The target was a helix-turn-helix transcriptional regulator from Cyanobacteriota, possibly a single domain of it: MPKKPDPPSPTEISPLKQLREELGMSQEDFARALGISGQTVSRWELRKNVPTFTVQQMKALERLLQTIGKTILDLPDQL

The starting binder was a nanobody (VHH): DVQLVESGGGLVNPGGSLRLSCAASGRTFSRNVTGWFRQAPGKEREFVVAIFSSIRISDAVSLEGRFTISRDNAKNTVYLQINSLRPEDTAVYYCASGNFPSLSTVNYPDEWEYWGQGTLVTVSS

Predicted complex (target, then binder):
């Protein structure tokens, strides 16, 4: 039987996790603010999936960034 | 100024795939938003997908995962991979580029500064 691919290494620091922690939010709270599941946030932070935002999710993210005085332009080149 | 040249369109059978290219000259892509729109006969131009740096923005057309945007900075080129093509995907596909202070408005065509001439994708029925 073919072997399942290994998950990405957890030793890399996720820029998305750093942002969420700067916001002071749990994965569940962050997910709720974006209108996605906590599992999706977890998979993005573990680099299992490449983040893709809907227009609506982008609007929500930008509102969160404003609470800490940031905009989309302050995000790192890689999430 | 930015000049955009699309290529890769053509006639394909249902279920096929195409990769569209948008070659840019002028400003670099690293801080501009690049996006793909499409316009079918008799319809308004509609947003497909966009990319800013590593951030990808989707909307109704691209939510099914059949449309993948990517960027090659060395070639100043953005790609749109279209899989599982359907007759309703028949349209002229346009590349666009612009500077956006907010990415929540990329789905509005009037917000974009630069447009290519378009490349026709025809999916046989």
């Amino acid at each position: 039987m073919p072997k399942k691919p290994d998950p990405p290494s957890p030793t890399e620091i996720s820029p998305l996790k750093q942002l969420r922690e700067e916001l002071g939010m749990s994965q569940e709270d962050f997910a709720r603010a974006l209108g996605i599941s906590g599992q999706t946030v977890s998979r993005w932070e573990l680099r299992k999936n490449v983040p893709t935002f809907t227009v609506q999710q982008m609007k929500a993210l930008e509102r969160l960034l404003q609470t800490i005085g940031k905009t989309i332009l302050d995000l790192p080149d890689q999430l | 100024d930015v000049q955009l040249v699309e290529s890769g369109g053509g006639l394909v059978n249902p279920g096929g795939s195409l990769r569209l290219s948008c070659a840019a000259s002028g400003r670099t892509f690293s801080r501009n938003v690049t996006g793909w729109f499409r316009q079918a006969p008799g319809k308004e131009r509609e947003f497909v997908v966009a990319i800013f740096s590593s951030i990808r923005i989707s909307d109704a057309v691209s939510l099914e995962g059949r449309f993948t945007i990517s960027r090659d900075n060395a070639k100043n080129t953005v790609y749109l991979q279209i899989n599982s093509l359907r007759p309703e995907d028949t349209a002229v596909y346009y590349c666009a580029s612009g500077n956006f202070p907010s990415l929540s408005t990329v789905n509005y065509p009037d917000e974009w500064e630069y447009w290519g001439q378009g490349t026709l994708v025809t999916v046989s029925s």

The site combined helical target residues, including Val55, Met58, Lys59, Glu62 and Ile72, with loop residues around Phe53 and Asp77. The binder's CDR2 loop paired backbone to backbone with the target's Phe53, Val55 and Asp77, while CDR3 lay against the helix bearing Met58 and Glu62. From CDR1, Arg31 formed a salt bridge with the target's Asp77. Numbering runs sequentially along each chain, without an antibody scheme.

None of these binders was made or tested, so every structure and binding effect here is a prediction. Each design was built on, and compared with, the best one so far, called the template.

The first design carried R56I and I57V in CDR2. The binder's Arg56 had rested against the target's Val50 and Thr52 and paired with the backbone of Phe53, while Ile57 touched the target's Val55. Together the mutations were expected to enhance affinity, and both entered the template. Ile56 kept the Thr52 contact and the pairing, Val57 still met Val55, and the binder's Phe52 now reached the target's Ile72. Side chains that branch at the beta carbon favor an extended backbone, so isoleucine may have steadied the pairing, although the mutations' effects were not separated here.

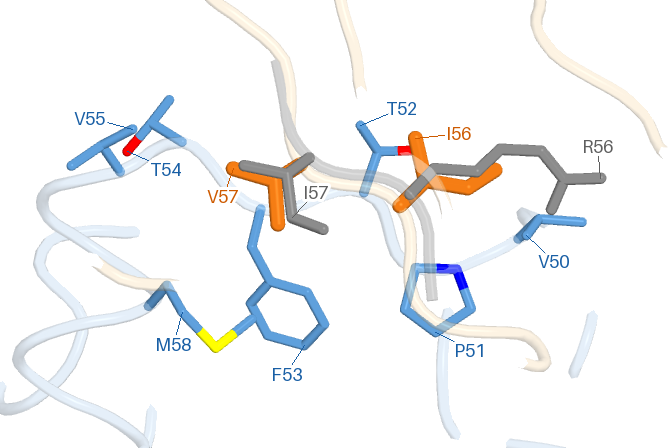
R56I and I57V, with old side chains in gray, new ones in orange and target residues, including Thr52, Phe53 and Val55, in blue. Here and below, any dashes link polar atoms that lie close in one sampled model; the text goes by what most predictions agree on, which may be fewer bonds.

Next came I56T with S58I. Both old residues had made backbone hydrogen bonds to the target's Phe53, and Ile56 also touched Thr52. The pair was predicted to be harmless, and the template stayed as it was. The backbone bonds survived, both new side chains met Thr52, and the binder's Ile55 and Val57 picked up the target's Ile72 and Met58, respectively. More contacts did not amount to a better design.

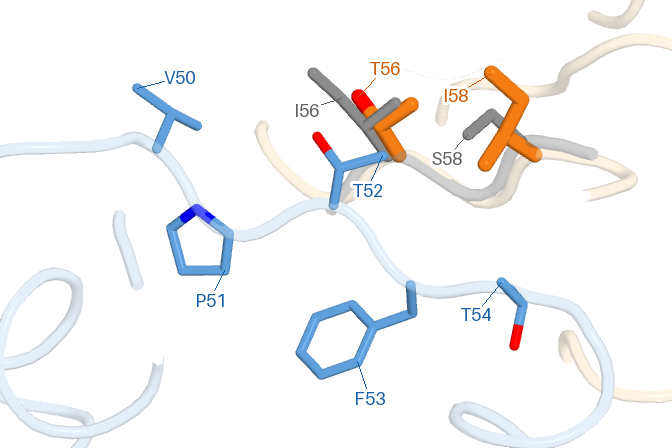
I56T and S58I beside the target's Thr52, Phe53 and Thr54.

S58E was then combined with N107L, in CDR3. Ser58 had bonded to the target's Phe53 backbone, and Asn107 had leaned on the target's Val55. The modelled interface deteriorated sharply. Yet both contacts persisted, and Glu58 added one with Thr52, so the contacts did not explain the loss. A partly buried charge at position 58 could have been costly, but so could the leucine.

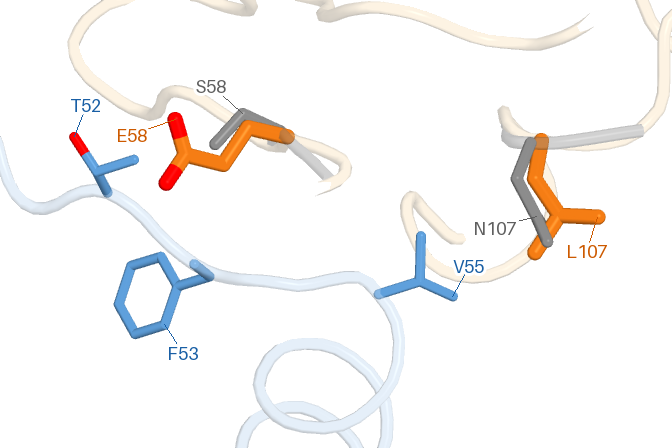
S58E and N107L with the target's Thr52, Phe53 and Val55.

I56F put an aromatic ring in place of the isoleucine that sat against the target's Thr52 and paired with Phe53. This was expected to reduce affinity greatly. The binder could no longer be placed reliably on the target. Since long, flexible arginine had fitted here, the trouble was probably the ring's rigid bulk.

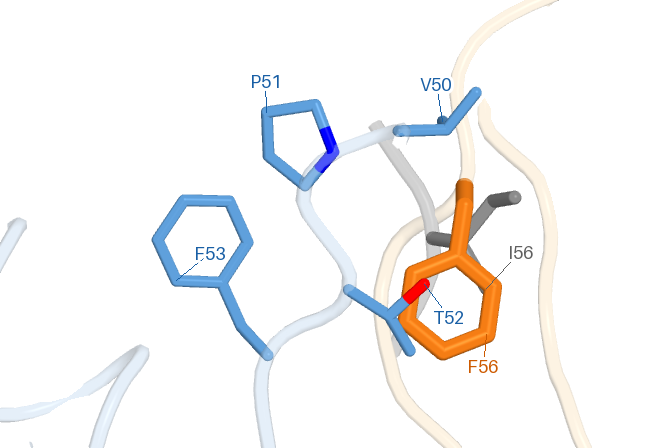
I56F laid onto the template's pose, near the target's Val50, Pro51, Thr52 and Phe53.

I56V shortened the same side chain beside the target's Thr52 by one carbon. Affinity was expected to stay about the same, and the template kept Ile56. Valine preserved both the Thr52 contact and the pairing with Phe53. Like isoleucine and threonine it is beta-branched, which suggested that a compact shape suited this position.

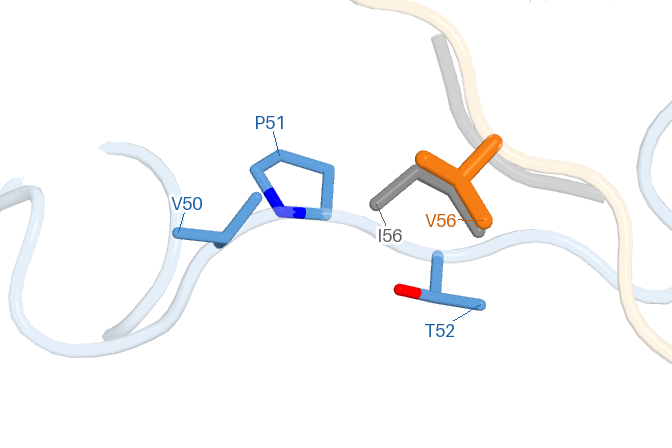
I56V next to the target's Val50, Pro51 and Thr52.

S53R replaced a CDR2 serine that had hydrogen-bonded to the backbone of the target's Asp77. The mutation was predicted to be helpful and was carried into the template. Arg53 lay against Asp77 and formed a salt bridge with it, while the binder's Val57 gained the target's Met58. Matching an acidic side chain with a positive charge was the likely source of the gain.

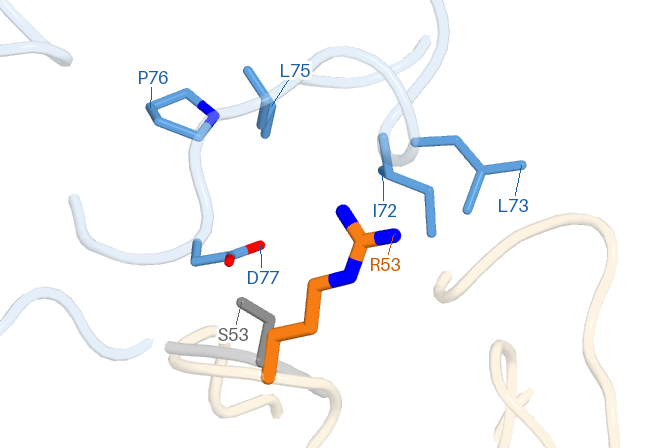
S53R with the target's Leu73, Leu75, Pro76 and Asp77.

In CDR3, S102N was paired with L103F. Ser102 had hydrogen-bonded to the target's Glu62. Leu103 had nestled against the target's Met58 and Ile72, with its backbone also bonded to Glu62. This design was expected to hurt binding badly. Asn102 only grazed Glu62, whereas Phe103 kept all the leucine's partners. The ring may have fitted that hydrophobic patch poorly, but the asparagine could also have been responsible.

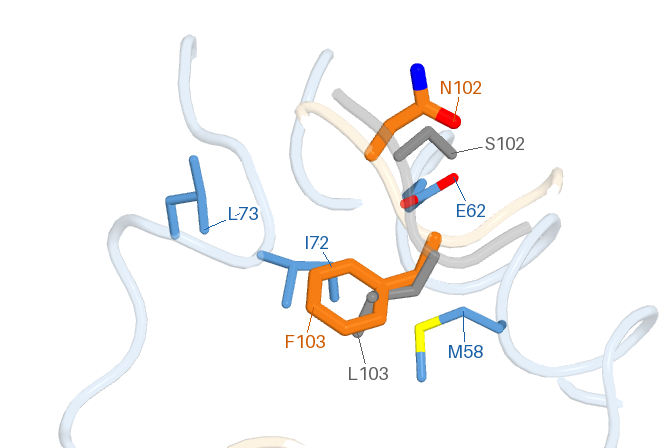
S102N and L103F facing the target's Met58, Glu62 and Ile72.

R53M and S54A altered neighboring CDR2 residues. Arg53 had made the salt bridge with the target's Asp77, while Ser54 had hydrogen-bonded to the backbone of Asp77 and Leu79 and touched Gln78. The modelled interface deteriorated. Met53 still touched Asp77 and Ala54 still touched Gln78, but the salt bridge and the serine's hydrogen bonds were gone. This stretch of the target seemed to need polar partners, though the loss could not be divided between the mutations.

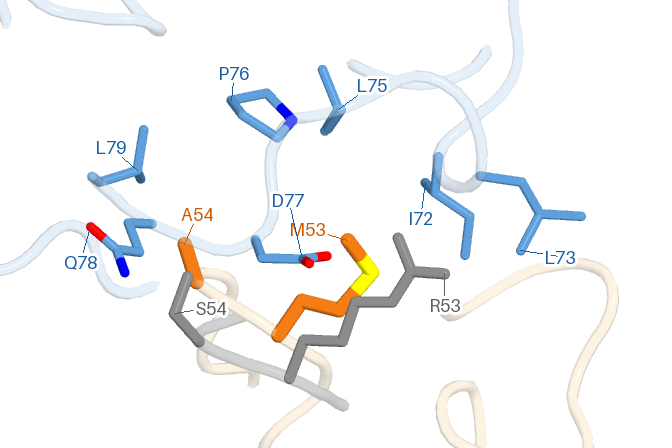
R53M and S54A along the target's Asp77, Gln78 and Leu79.

S102A removed the hydroxyl from the serine that bonded to the target's Glu62. It was predicted to be harmless, with no gain to carry forward. Ala102 had little contact with Glu62, but the binder's Ser104 now bonded to that glutamate through both backbone and side chain. The neighbor apparently compensated, making the hydroxyl at 102 dispensable.

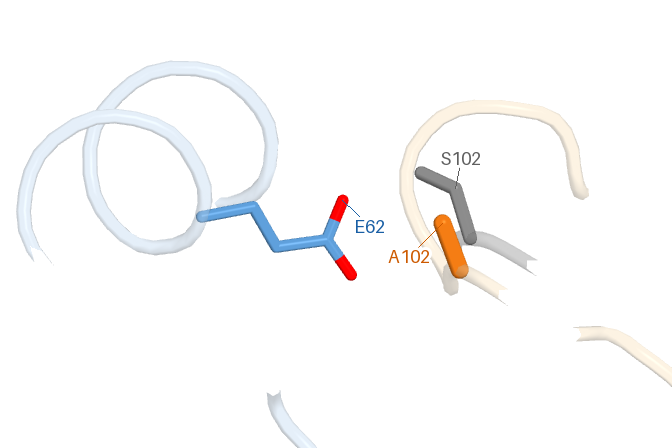
S102A beside the target's Glu62.

Another design joined F52L to L103Y. The binder's Phe52 had covered the target's Ile72 and Leu73, and Leu103 had met Met58, Ile72 and Glu62. A large drop in affinity was expected. Leu52 made no lasting contact with the target, while Tyr103 retained the old contacts. Leucine was perhaps too short to replace the ring at 52, and tyrosine may also have been too large at 103.

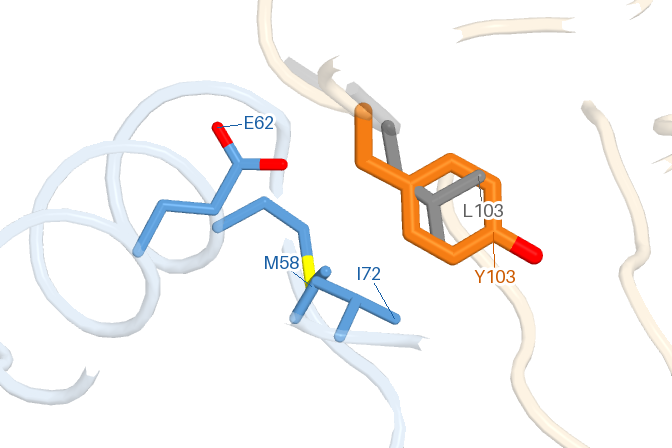
L103Y with the target's Met58, Glu62 and Ile72.

I55E and I56L changed the middle of CDR2, where Ile55 had pressed against the target's Phe53 and Ile56 had touched Thr52 and paired with the Phe53 backbone. The combination was predicted to be very harmful. No dependable binding pose emerged. A charge against an aromatic, hydrophobic surface was a plausible cause, although losing the beta branch at 56 may have contributed.

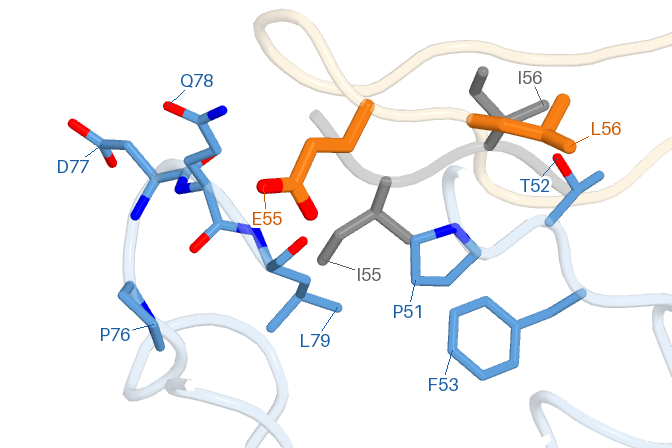
I55E and I56L laid onto the template's pose, near the target's Thr52, Phe53 and Leu79.

F52L was also tried with S54V. The binder's Phe52 had contacted the target's Ile72 and Leu73, and Ser54 had bonded to the backbone of Asp77 and Leu79. Here the modelled interface deteriorated severely. Leu52 scarcely reached its partners, and Val54 sat against Asp77 and Gln78 without the hydrogen bonds. Hydrophobic packing and polar anchoring had weakened together, and either could have driven the result.

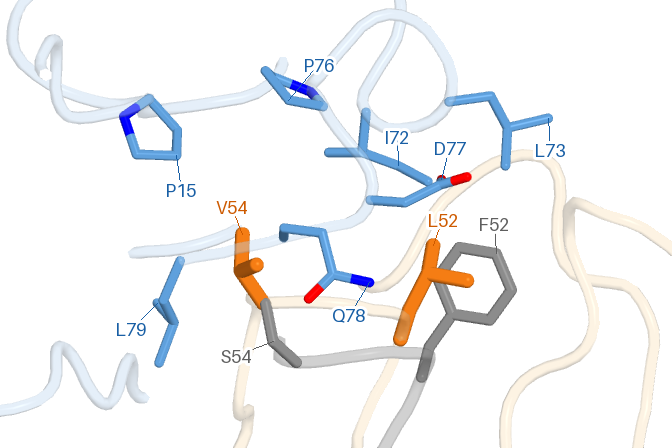
F52L and S54V with the target's Ile72, Leu73, Asp77, Gln78 and Leu79.

L103K introduced a positive charge where leucine had lain on the target's Met58 and Ile72, close to Glu62. On its own, this mutation was expected to hurt greatly. The prediction no longer settled on a trustworthy pose. Despite the nearby glutamate, the side chain at 103 evidently faced a hydrophobic patch, where burying a charge would be costly.

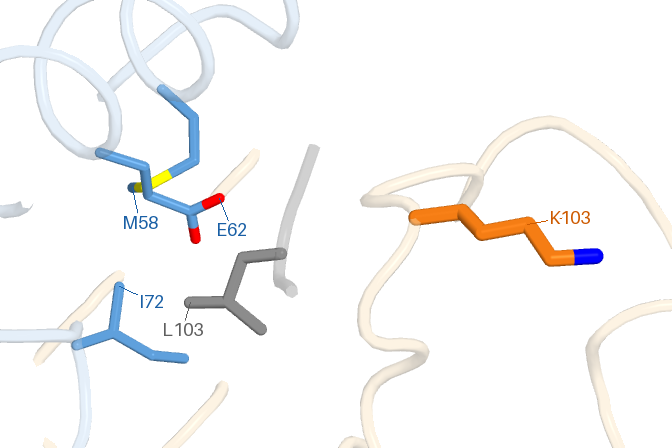
L103K laid onto the template's pose, by the target's Met58, Glu62 and Ile72.

V57I restored the starting residue where valine had touched the target's Val55 and Met58. The modelled interface was about as good as before, and Val57 stayed. Ile57 contacted Val55 but not Met58. This indifference suggested that the first design's gain had come mainly from R56I, though the template had changed since then.

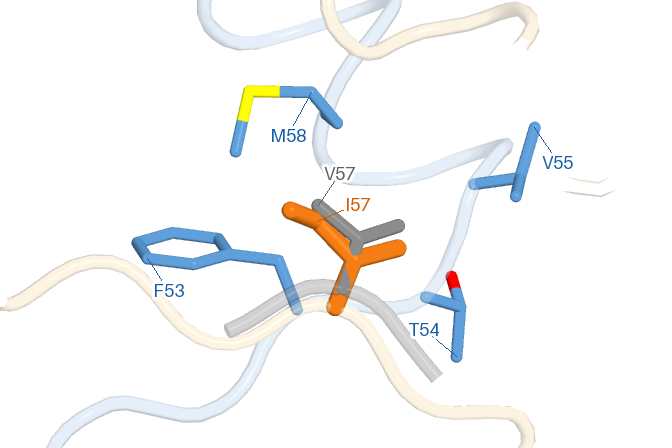
V57I near the target's Val55 and Met58.

N32Y, in CDR1, came with S58Y. Asn32 had no stable contact with the target, and Ser58 had paired with the target's Phe53 backbone. The design was expected to enhance affinity and became the template. Tyr58 rested on Thr52 and made backbone hydrogen bonds to both Phe53 and Val55, while Tyr32 formed no steady contact either. The fuller pairing was a plausible reason, since isoleucine and glutamate at 58 had reached Thr52 without bonding to Val55. An indirect effect of Tyr32 could not be excluded.

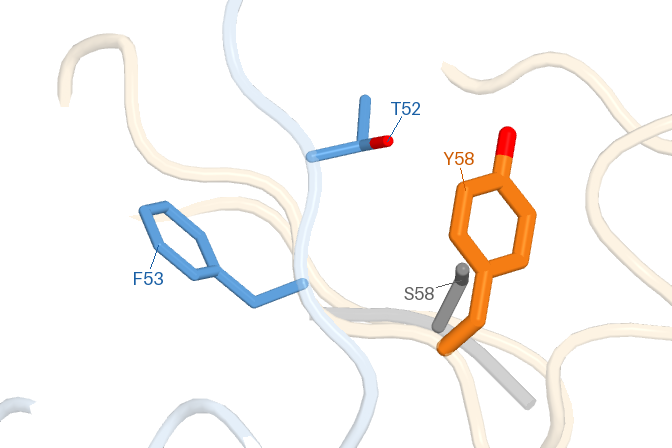
S58Y against the target's Thr52 and Phe53.

S54F and S102H enlarged two serines, the first bonded to the backbone of the target's Asp77 and Leu79, the second to Glu62. They were predicted to be strongly harmful. Phe54 traded its hydrogen bonds for contacts with the target's Pro15, Leu75, Pro76 and Leu79, and His102 only brushed Glu62 and Gln66. The binder's Ile55 gained Met58 and Leu75, and Ser104 bonded to Glu62. The added packing probably could not replace the serine's bonds at 54, though histidine may have shared the blame.

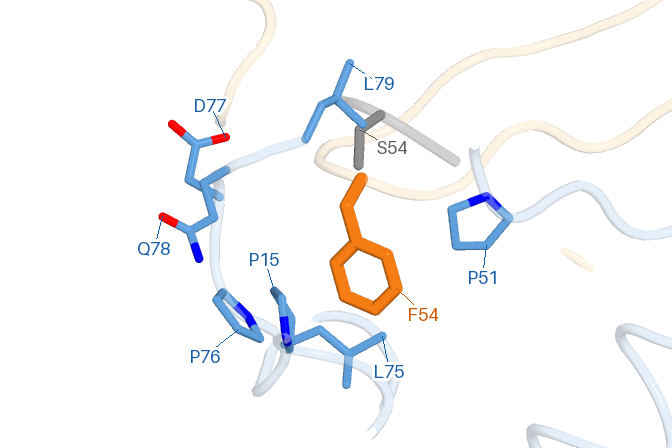
S54F among the target's Pro15, Leu75, Pro76, Asp77 and Leu79.

The best design overall carried N32Y, S53R, R56I, I57V and S58Y: DVQLVESGGGLVNPGGSLRLSCAASGRTFSRYVTGWFRQAPGKEREFVVAIFRSIIVYDAVSLEGRFTISRDNAKNTVYLQINSLRPEDTAVYYCASGNFPSLSTVNYPDEWEYWGQGTLVTVSS

Its modelled interface was far better than the starting one and was predicted with confidence. The binder's Arg31 now lay against the target's Leu73, leaving the Asp77 salt bridge to Arg53, and Phe47 from the framework touched the target's Val55.

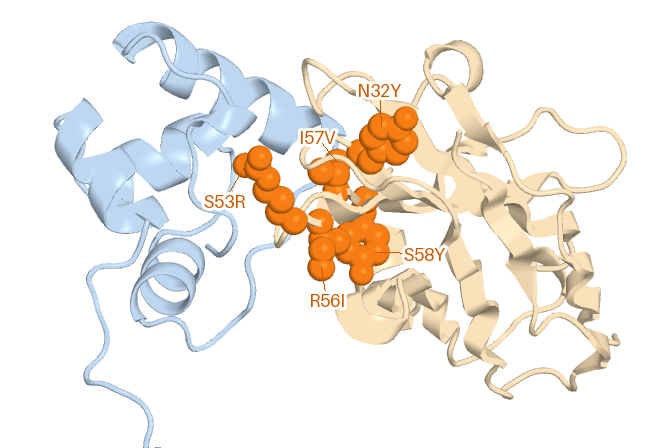
The whole final complex, with the target in pale blue, the binder in pale orange and side chains that differ from the start as orange spheres.

For this target, the predictions favored a CDR2 that paired with the backbone at Phe53 and Val55, with a compact, beta-branched residue at binder position 56, valine or isoleucine at 57, and tyrosine at 58 (tried only alongside Tyr32). At the target's Asp77 to Leu79 loop, they favored arginine at 53 for the salt bridge and serine at 54 for hydrogen bonds to the backbone. The hydrophobic surface of the target's Phe53, Met58, Ile72 and Leu73 was best served by the binder's Phe52, Ile55 and Leu103, while position 102 accepted serine or alanine.

The clearest things to avoid were phenylalanine at 56 and lysine at 103, each predicted to be very harmful alone. With less certainty, because they came in pairs, the predictions also disfavored leucine at 52 or 107, methionine at 53, nonpolar residues at 54, glutamate at 55 or 58, larger residues at 102 and aromatic rings at 103.